# A minibinder against a Eubacteriales NAD(FAD)-dependent dehydrogenase

Target dehydrogenase, possibly a single domain: MMQREITCIGCPMGCNLIVQIENGEVVNVSGNSCKIGIDHAKKECTNPTRIVTTTFPVLNGIYPRVAVKTAEAIPKYKIEECMKALKDVAVTAPISRGDILFRNIVQTGINIVATQSVAKK

Starting binder, 83 residues: GFHFYNNFAFEFDEDDEEYIDIAADTQADLFNLFEAIEGLSKKEKRKILDEAIEKYVAQVKSPEKREELKEKARKMVDAYLNQ

Predicted complex (target, then binder):
Amino acid sequence: MMQREITCIGCPMGCNLIVQIENGEVVNVSGNSCKIGIDHAKKECTNPTRIVTTTFPVLNGIYPRVAVKTAEAIPKYKIEECMKALKDVAVTAPISRGDILFRNIVQTGINIVATQSVAKK
Amino acid sequence: GFHFYNNFAFEFDEDDEEYIDIAADTQADLFNLFEAIEGLSKKEKRKILDEAIEKYVAQVKSPEKREELKEKARKMVDAYLNQ
């Protein structure tokens, strides 16, 4: 059994919730003053997100690959689809840290950004 | 182009930007090293890659996160060597 503490932001009360999770499902929520807190806890605790890093091949760069990451965490269940979408991506130097190299990965609204710079040869 | 490896991803639960950037750099450095050592024996590759992992992860200050990154890097190296 997994337990999490979260703060409900669905209403002005700001209740501190204790959420119990079994097999990826919320089985109990306590500390809530209203149903909004229950719904908030279920969404927060059952949809895990991750920051993902990978690399892209670089054309005409001083290094052959550049490190990249998701600008924000994406849903864990979308990571396999994300890697498939990025499989054949290549980028051309110069690349600056922070550059957006792929937009709206797997319909998340989240971009893939460079974590390092790669100068042109 | 040589196609010996699927895109390899690292995943992180938390948004520690400094740690994640070090981890991303480690990942890219390992890929670049794979190309540099391609002609060597598997035994020589493993020795070089194990030493590189220790050097790269040393940048991580938190002992817990350092071990986490070492484990991610070891999985990537194992995938490369066992292809």
């Amino acid at each position: 059994m997994m337990q999490r503490e979260i703060t409900c932001i669905g209403c002005p009360m700001g209740c501190n919730l204790i959420v119990q999770i079994e097999n990826g499902e919320v089985v109990n929520v306590s500390g809530n003053s209203c149903k909004i807190g229950i719904d908030h806890a279920k969404k927060e605790c059952t949809n895990p997100t991750r920051i993902v890093t990978t690399t892209f091949p670089v054309l005409n760069g001083i290094y052959p690959r550049v490190a990249v990451k998701t600008a924000e965490a994406i849903p864990k269940y979308k990571i396999e689809e994300c890697m498939k979408a990025l499989k054949d991506v290549a980028v051309t130097a110069p690349i600056s840290r922070g550059d957006i190299l792929f937009r709206n990965i797997v319909q998340t609204g989240i971009n893939i950004v460079a974590t390092q710079s790669v100068a042109k040869k | 182009g040589f196609h010996f490896y699927n895109n390899f991803a690292f995943e992180f639960d938390e948004d520690d930007e400094e740690y994640i950037d070090i981890a991303a750099d480690t990942q890219a450095d390992l890929f670049n090293l794979f190309e540099a050592i391609e002609g060597l024996s598997k035994k020589e590759k493993r020795k070089i890659l194990d030493e590189a992992i220790e050097k790269y992860v040393a940048q991580v200050k938190s002992p817990e996160k350092r071990e986490e990154l070492k484990e991610k890097a070891r999985k990537m190296v194992d995938a490369y060597l066992n292809q």

The site centres on two target strands, R50 to T55 and R65 to K69, flanked by helical I79 and M83 and loop residues including P64, R97, T115 and Q116. The binder pairs its strand with the backbone of target I51 and T53 and lays its first helix across the neighbouring surface. All structures and binding effects here are computed, not measured.

Each mutant is compared with the template, the best design so far. Swap positions always refer to the binder.

## The paired strand and its neighbours

We begin with F to Y at position 12, where the phenylalanine pairs with the backbone of target I51 and rests against I51 and T53. The predicted effect is much weaker binding. The binder shifts, Y12 holds no steady contact, and binder Q27 loses its hydrogen bond to target T54. The added hydroxyl seems hard to accommodate in this template.

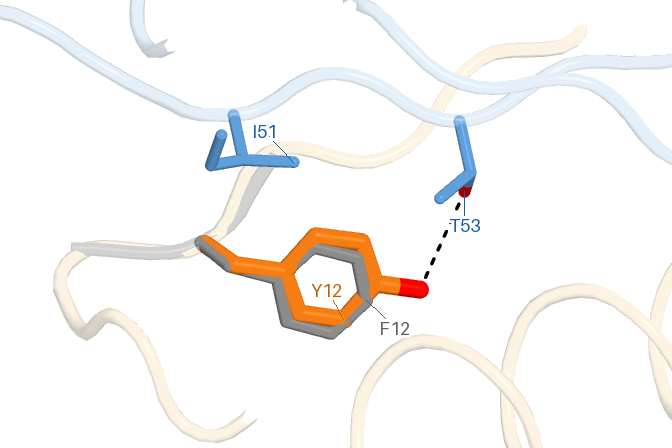
F to Y at position 12, with the old side chain gray, the new one orange, and target I51 and T53 blue. Here and below, any dashes link polar atoms that lie close in one sampled model; the text counts only contacts that most of the models share.

Next is N to H at position 7, a loop residue grazing target M83 and K87. If you make this swap, predicted binding goes down. H7 finds no lasting partner, and binder D13 loses its salt bridge to target R50, so the ring may disturb how the adjoining strand sits.

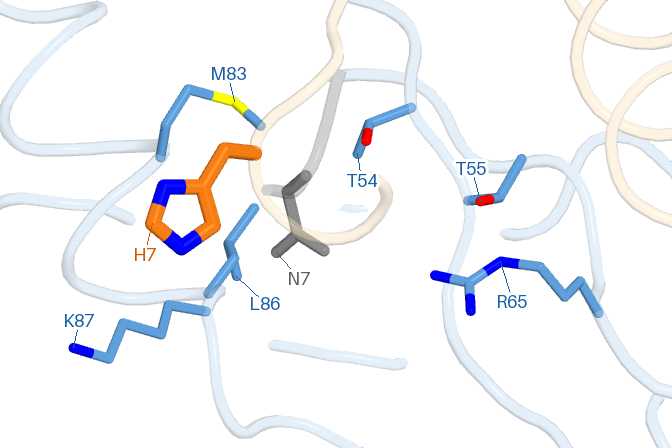
N to H at position 7, with target residues including R65, M83 and K87.

This mutant combines F to V at position 12, I to L at 20 and D to T at 25. Binder F12 and I20 both lean on target I51, while D25 brushes target A67, T115 and Q116. The swaps are expected to make the binder far inferior to the template. No reliable bound arrangement emerges. Losing the aromatic ring could leave a gap, but its effect isn't isolated.

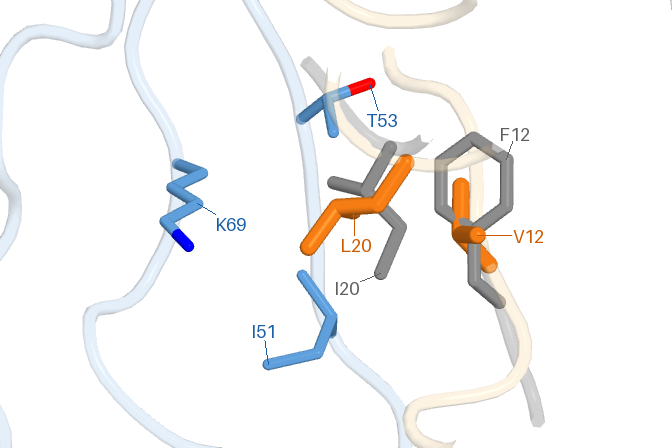
F to V at position 12 and I to L at 20, beside target I51, T53 and K69.

Q to N at position 27 shortens a helix residue that hydrogen-bonds to target T53 and the backbone of T54. This one is dropped, with far worse predicted binding. N27 merely rests on target T55. Binder N6 gains a hydrogen bond to target R65, but binder D13 loses its salt bridge. The shorter amide probably cannot reach its former partners.

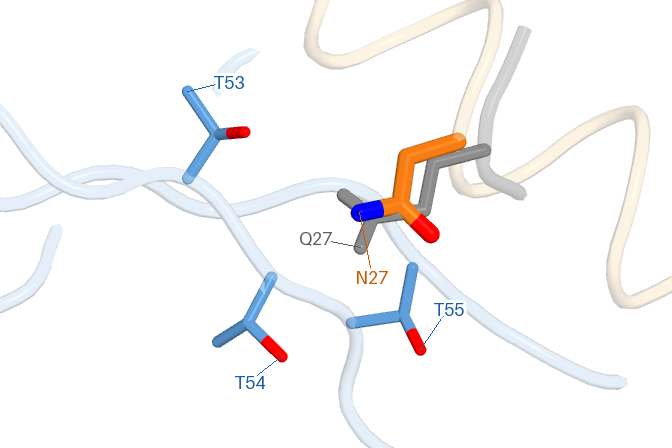
Q to N at position 27, beside target T53, T54 and T55.

Now take F to T at position 8, E to D at 11 and A to S at 28. The old residues, respectively, hydrogen-bond to the backbone of target T54, lie against target R50 and I79, and touch target A67. The expected effect is much weaker binding. The complex is too uncertain for contacts to tell us which swap is responsible.

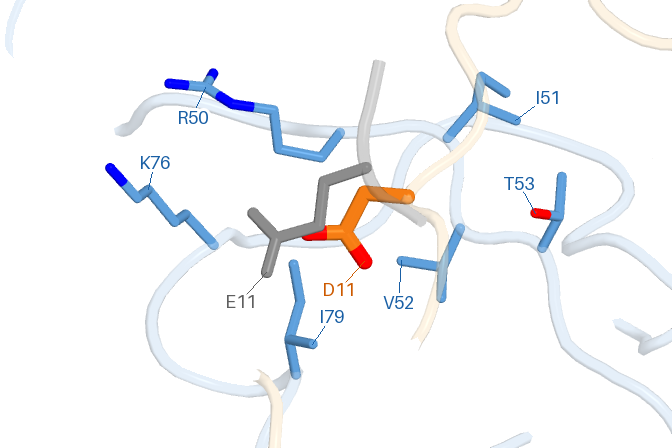
E to D at position 11, laid onto the template's pose, with target residues including R50, K76 and I79.

## The middle of the first helix

The next mutant has A to L at position 9, E to S at 11 and A to T at 24. Binder A9 touches target M83, E11 meets target R50 and I79, and A24 sits against target T53 and T115. Make these swaps and expected binding falls sharply. The binder has no convincing placement, perhaps because one of the alanine sites cannot take more bulk.

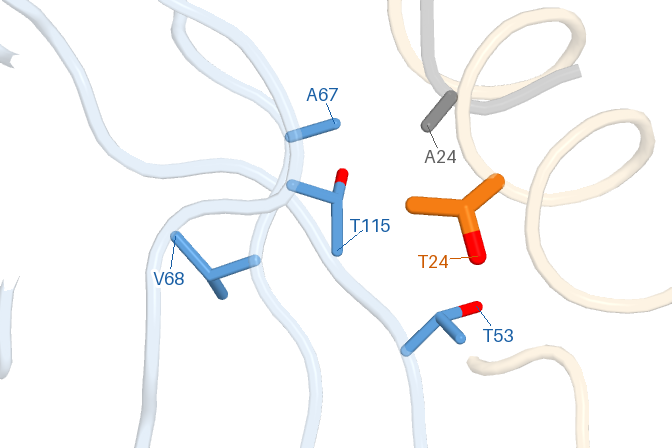
A to T at position 24, among target T53, A67, V68 and T115.

A to M at position 24 changes only the residue facing target T53 and T115. It is predicted to leave the binder far inferior to the template. Again no dependable complex forms. I suspect the helix lies so close here that a methyl group fits and a long side chain pries it away.

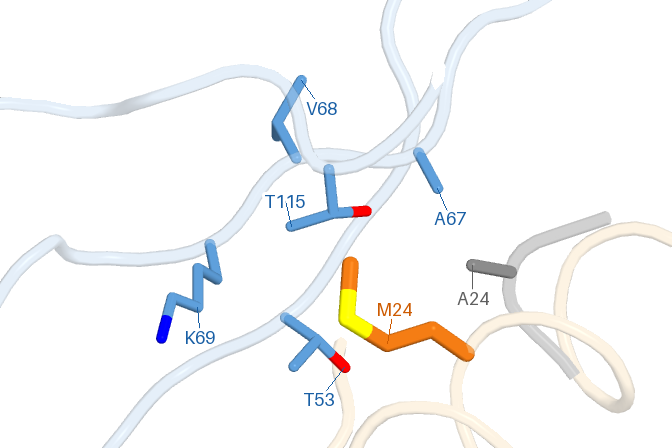
A to M at position 24, with target residues including T53, A67 and T115.

D to N at position 25 neutralises a residue that only skims target A67, T115 and Q116. This is a keeper, predicted to bind better, and it becomes the template. N25 hydrogen-bonds to target T115 and nestles against T115 and Q116, while binder Y5 and D21 gain packing with target R65 and T115, respectively. An amide can donate a hydrogen bond where a carboxylate cannot, which plausibly explains the gain.

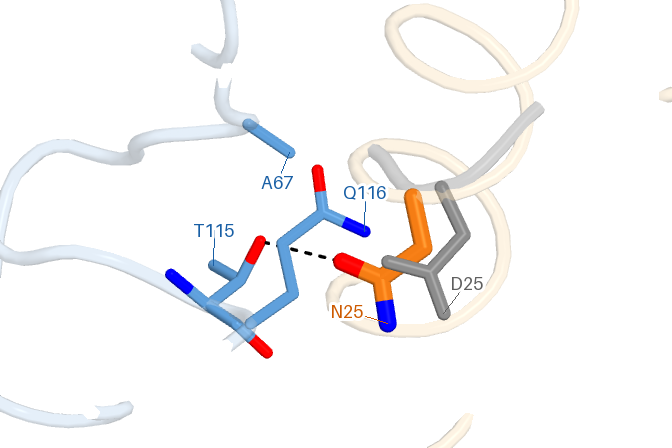
D to N at position 25, beside target A67, T115 and Q116.

## Charged flanks and the supporting helices

Here we have E to A at position 11, F to Y at 12 and D to G at 21. The strand residues contact target R50, I79, I51 and T53, and binder D21 forms salt bridges with target K69 and R97. The computed result is far weaker binding. No trustworthy placement remains. Removing those bridges and putting flexible glycine in a helix could both hurt, though the strand swaps may contribute.

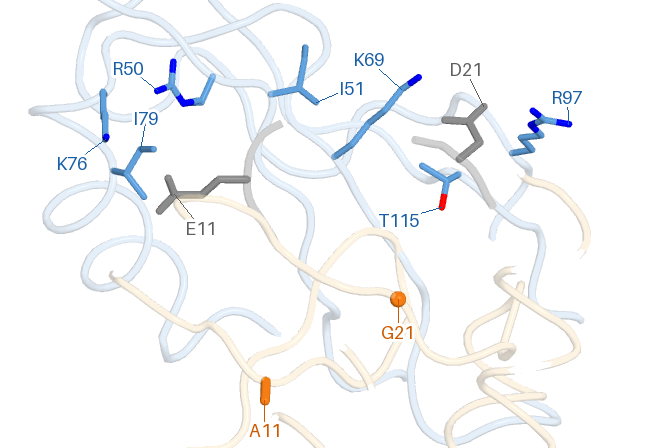
D to G at position 21 and E to A at 11, laid onto the template's pose, with target residues including R50, K69 and R97.

A to M at position 73 alters a third-helix residue with no steady hold on the target. If you make this swap, computed binding stays about where it was, and the template is unchanged. The methionine also makes no lasting contact, apparently lying outside the interface.

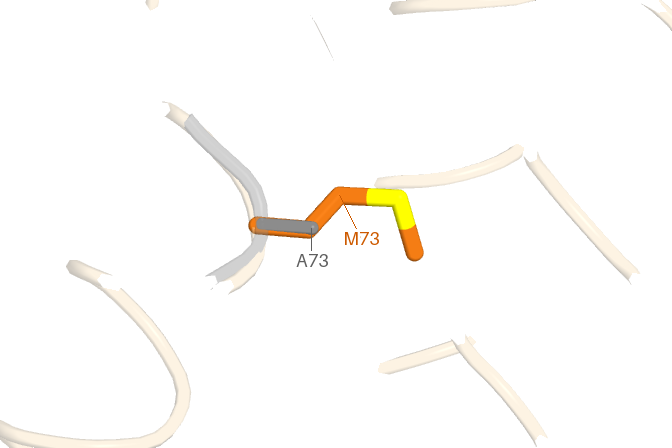
A to M at position 73, the old binder laid onto the new pose, with no target residue near enough to draw.

Along the first helix come Q to H at position 27, F to E at 31 and E to A at 35. Binder Q27 hydrogen-bonds to target T53 and touches T54 and T55, F31 covers target T55 and R65, and E35 meets target P64. Together the swaps are predicted to make a superior binder, and all three enter the template.

E31 keeps the old packing while adding a hydrogen bond to target T55 and a salt bridge to R65. H27 retains its packing without the hydrogen bond, and A35 scarcely reaches target P64. Binder N25 now bonds to the backbone of target T115, binder D29 bonds to target Q116, and binder N32 touches target Y63. Charge pairing at position 31 is an attractive explanation, but no swap was tested alone.

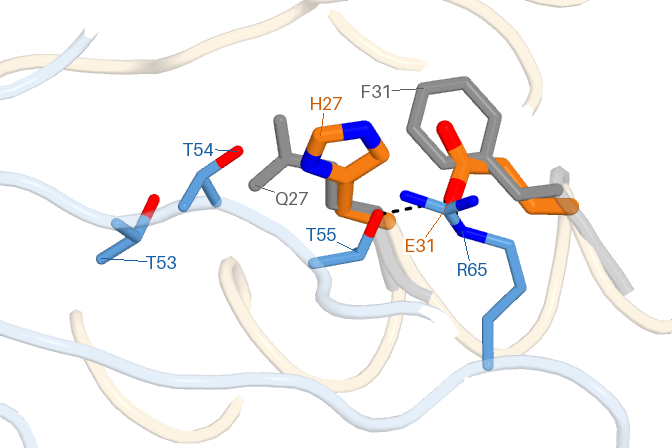
Q to H at position 27 and F to E at 31, beside target T53, T54, T55 and R65.

Then come Y to S at position 5, E to D at 11 and E to R at 31. Binder Y5 now has no steady partner, E11 lies against target R50 and I79, and E31 pairs with target R65. This mutant is dropped, as modelled binding is worse. R31 still bonds to target T55 but puts positive charge beside R65, and binder N25 loses its bond to the target T115 backbone. Repulsion may outweigh the new salt bridge from D11 to target R50.

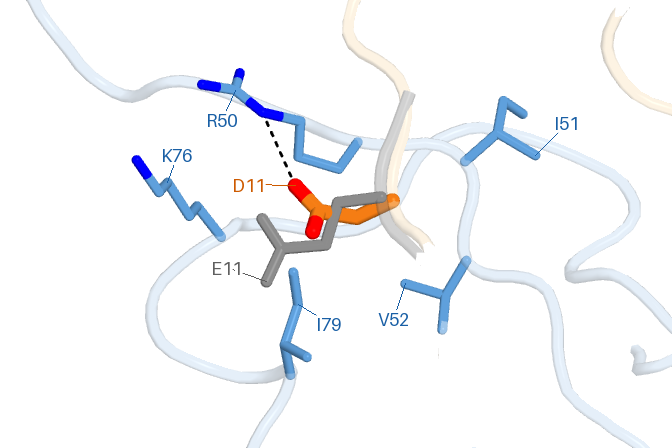
E to D at position 11, with target residues including R50 and I79.

## Side chains along the strand

F to Y at position 12 returns on the current template, where phenylalanine pairs with target I51 and rests on T53. The predicted effect is that binding gets neither stronger nor weaker, so F12 stays. Y12 leans on target I51 without the backbone bond. The same swap was very costly earlier, suggesting that its effect depends on the rest of the interface.

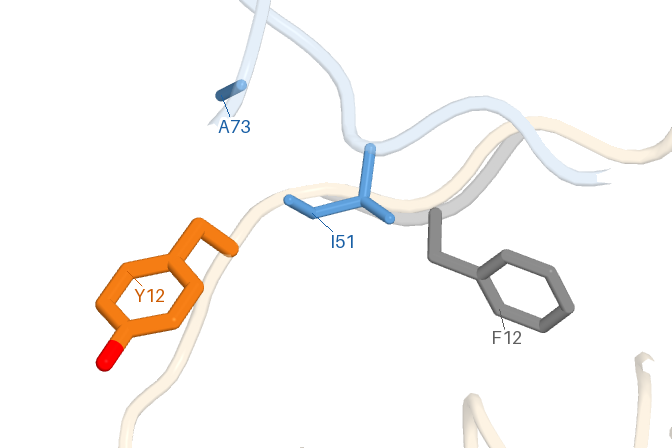
F to Y at position 12, the old binder laid onto the new pose, with target I51 and A73.

E to L at position 11 makes the residue against target R50 and I79 hydrophobic. With this swap, predicted binding essentially stays put, and E11 remains. Leucine keeps those contacts and adds target V52, so the position seems not to require a charge.

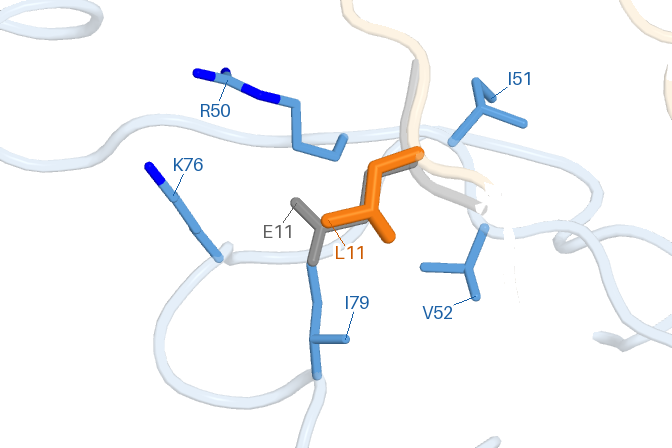
E to L at position 11, with target residues including R50, V52 and I79.

Another mutant joins N to H at position 7, F to Y at 12 and K to E at 55. Binder N7 grazes target M83, F12 engages target I51 and T53, and K55, in the second helix, has no steady contact. Its expected binding is on par with the template, which stands. Y12 preserves both backbone pairing and packing this time, while H7 and E55 hold nothing, so the interface appears little changed.

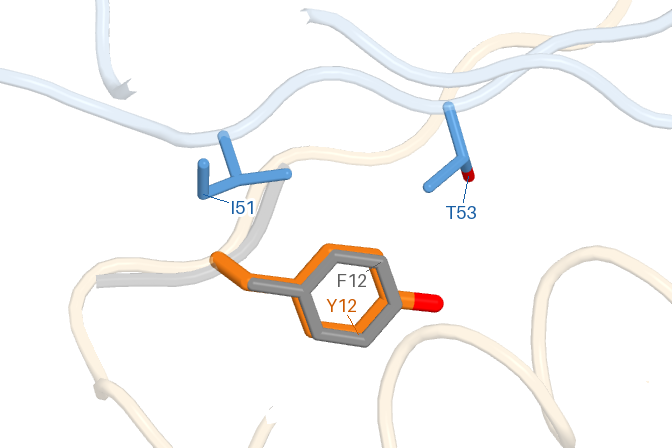
F to Y at position 12, beside target I51 and T53.

## The N-terminal segment and the helix face

Consider F to M at position 4, N to D at 6 and A to M at 28. Neither loop residue has a stable partner, whereas A28 sits against target V66 and A67. This one is dropped, with far worse predicted binding. Its placement is unresolved. Crowding at position 28 is my guess, although the loop swaps cannot be excluded.

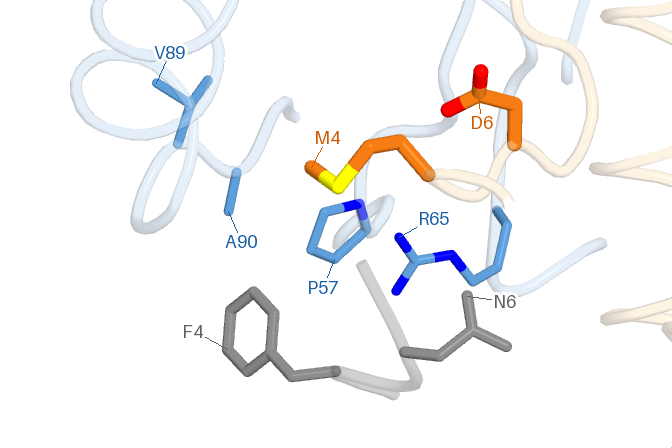
F to M at position 4 and N to D at 6, laid onto the template's pose, with target P57, R65, V89 and A90.

Next are Y to P at position 5, F to W at 10 and I to L at 20. Binder Y5 is unengaged, F10 pairs with the backbone of target T53, and I20 touches target I51. The modelled effect is little change in binding, and the template stays. W10 and L20 preserve the old contacts, probably because backbone pairing and hydrophobic character survive. Binder F4 gains packing with target R65, while binder H27 loses it with target T54.

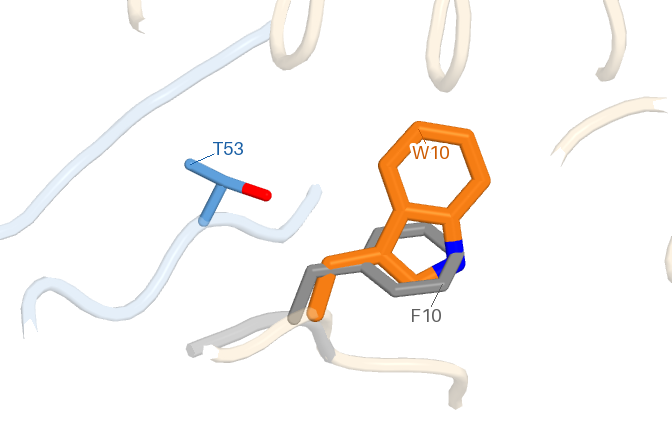
F to W at position 10, the old binder laid onto the new pose, with target T53.

Now take G to N at position 1, A to N at 24 and N to I at 32. Binder G1 has no steady contact, A24 faces target T53 and T115, and N32 lies along target Y63 to R65, hydrogen-bonding to the R65 backbone. Make these swaps and expected binding drops steeply. No credible complex emerges. Crowding at 24 and losing the amide at 32 are both plausible causes.

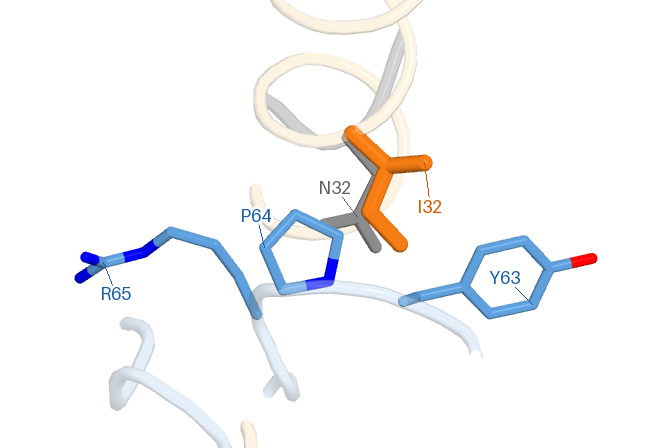
N to I at position 32, laid onto the template's pose, with target Y63, P64 and R65.

## The whole interface

The best design carries D to N at position 25, Q to H at 27, F to E at 31 and E to A at 35, and is predicted to bind far better than the start, with a confidently modelled interface.

Its sequence: GFHFYNNFAFEFDEDDEEYIDIAANTHADLENLFAAIEGLSKKEKRKILDEAIEKYVAQVKSPEKREELKEKARKMVDAYLNQ

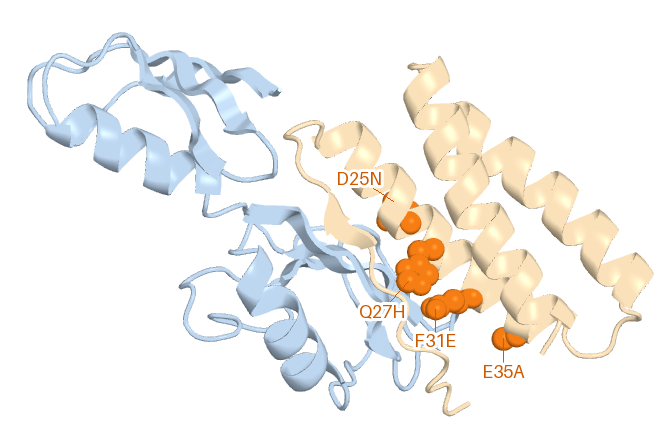
The final complex, target pale blue and binder pale orange, with side chains that differ from the start as orange spheres.

The predictions favor a binder whose backbone at positions 8, 10 and 12 bonds to target T54, T53 and I51. Aromatic residues suit 10 and 12, position 11 accepts glutamate or leucine, and an aliphatic residue at 20 covers target I51.

Along the helix, they favor acids at 17, 21 and 31 facing target K69, R97 and R65, and hydrogen-bonding side chains at 25, 29 and 32 for target T115, Q116 and the R65 backbone. Histidine fits at 27, at least with its companion swaps, and alanine suits the close approaches at 24 and 28.

They argue against methionine at 24 and asparagine at 27. On the less direct evidence of combined swaps, they also discourage enlarging 28, removing the acid at 21 or the amide at 32, and placing a positive charge opposite target R65.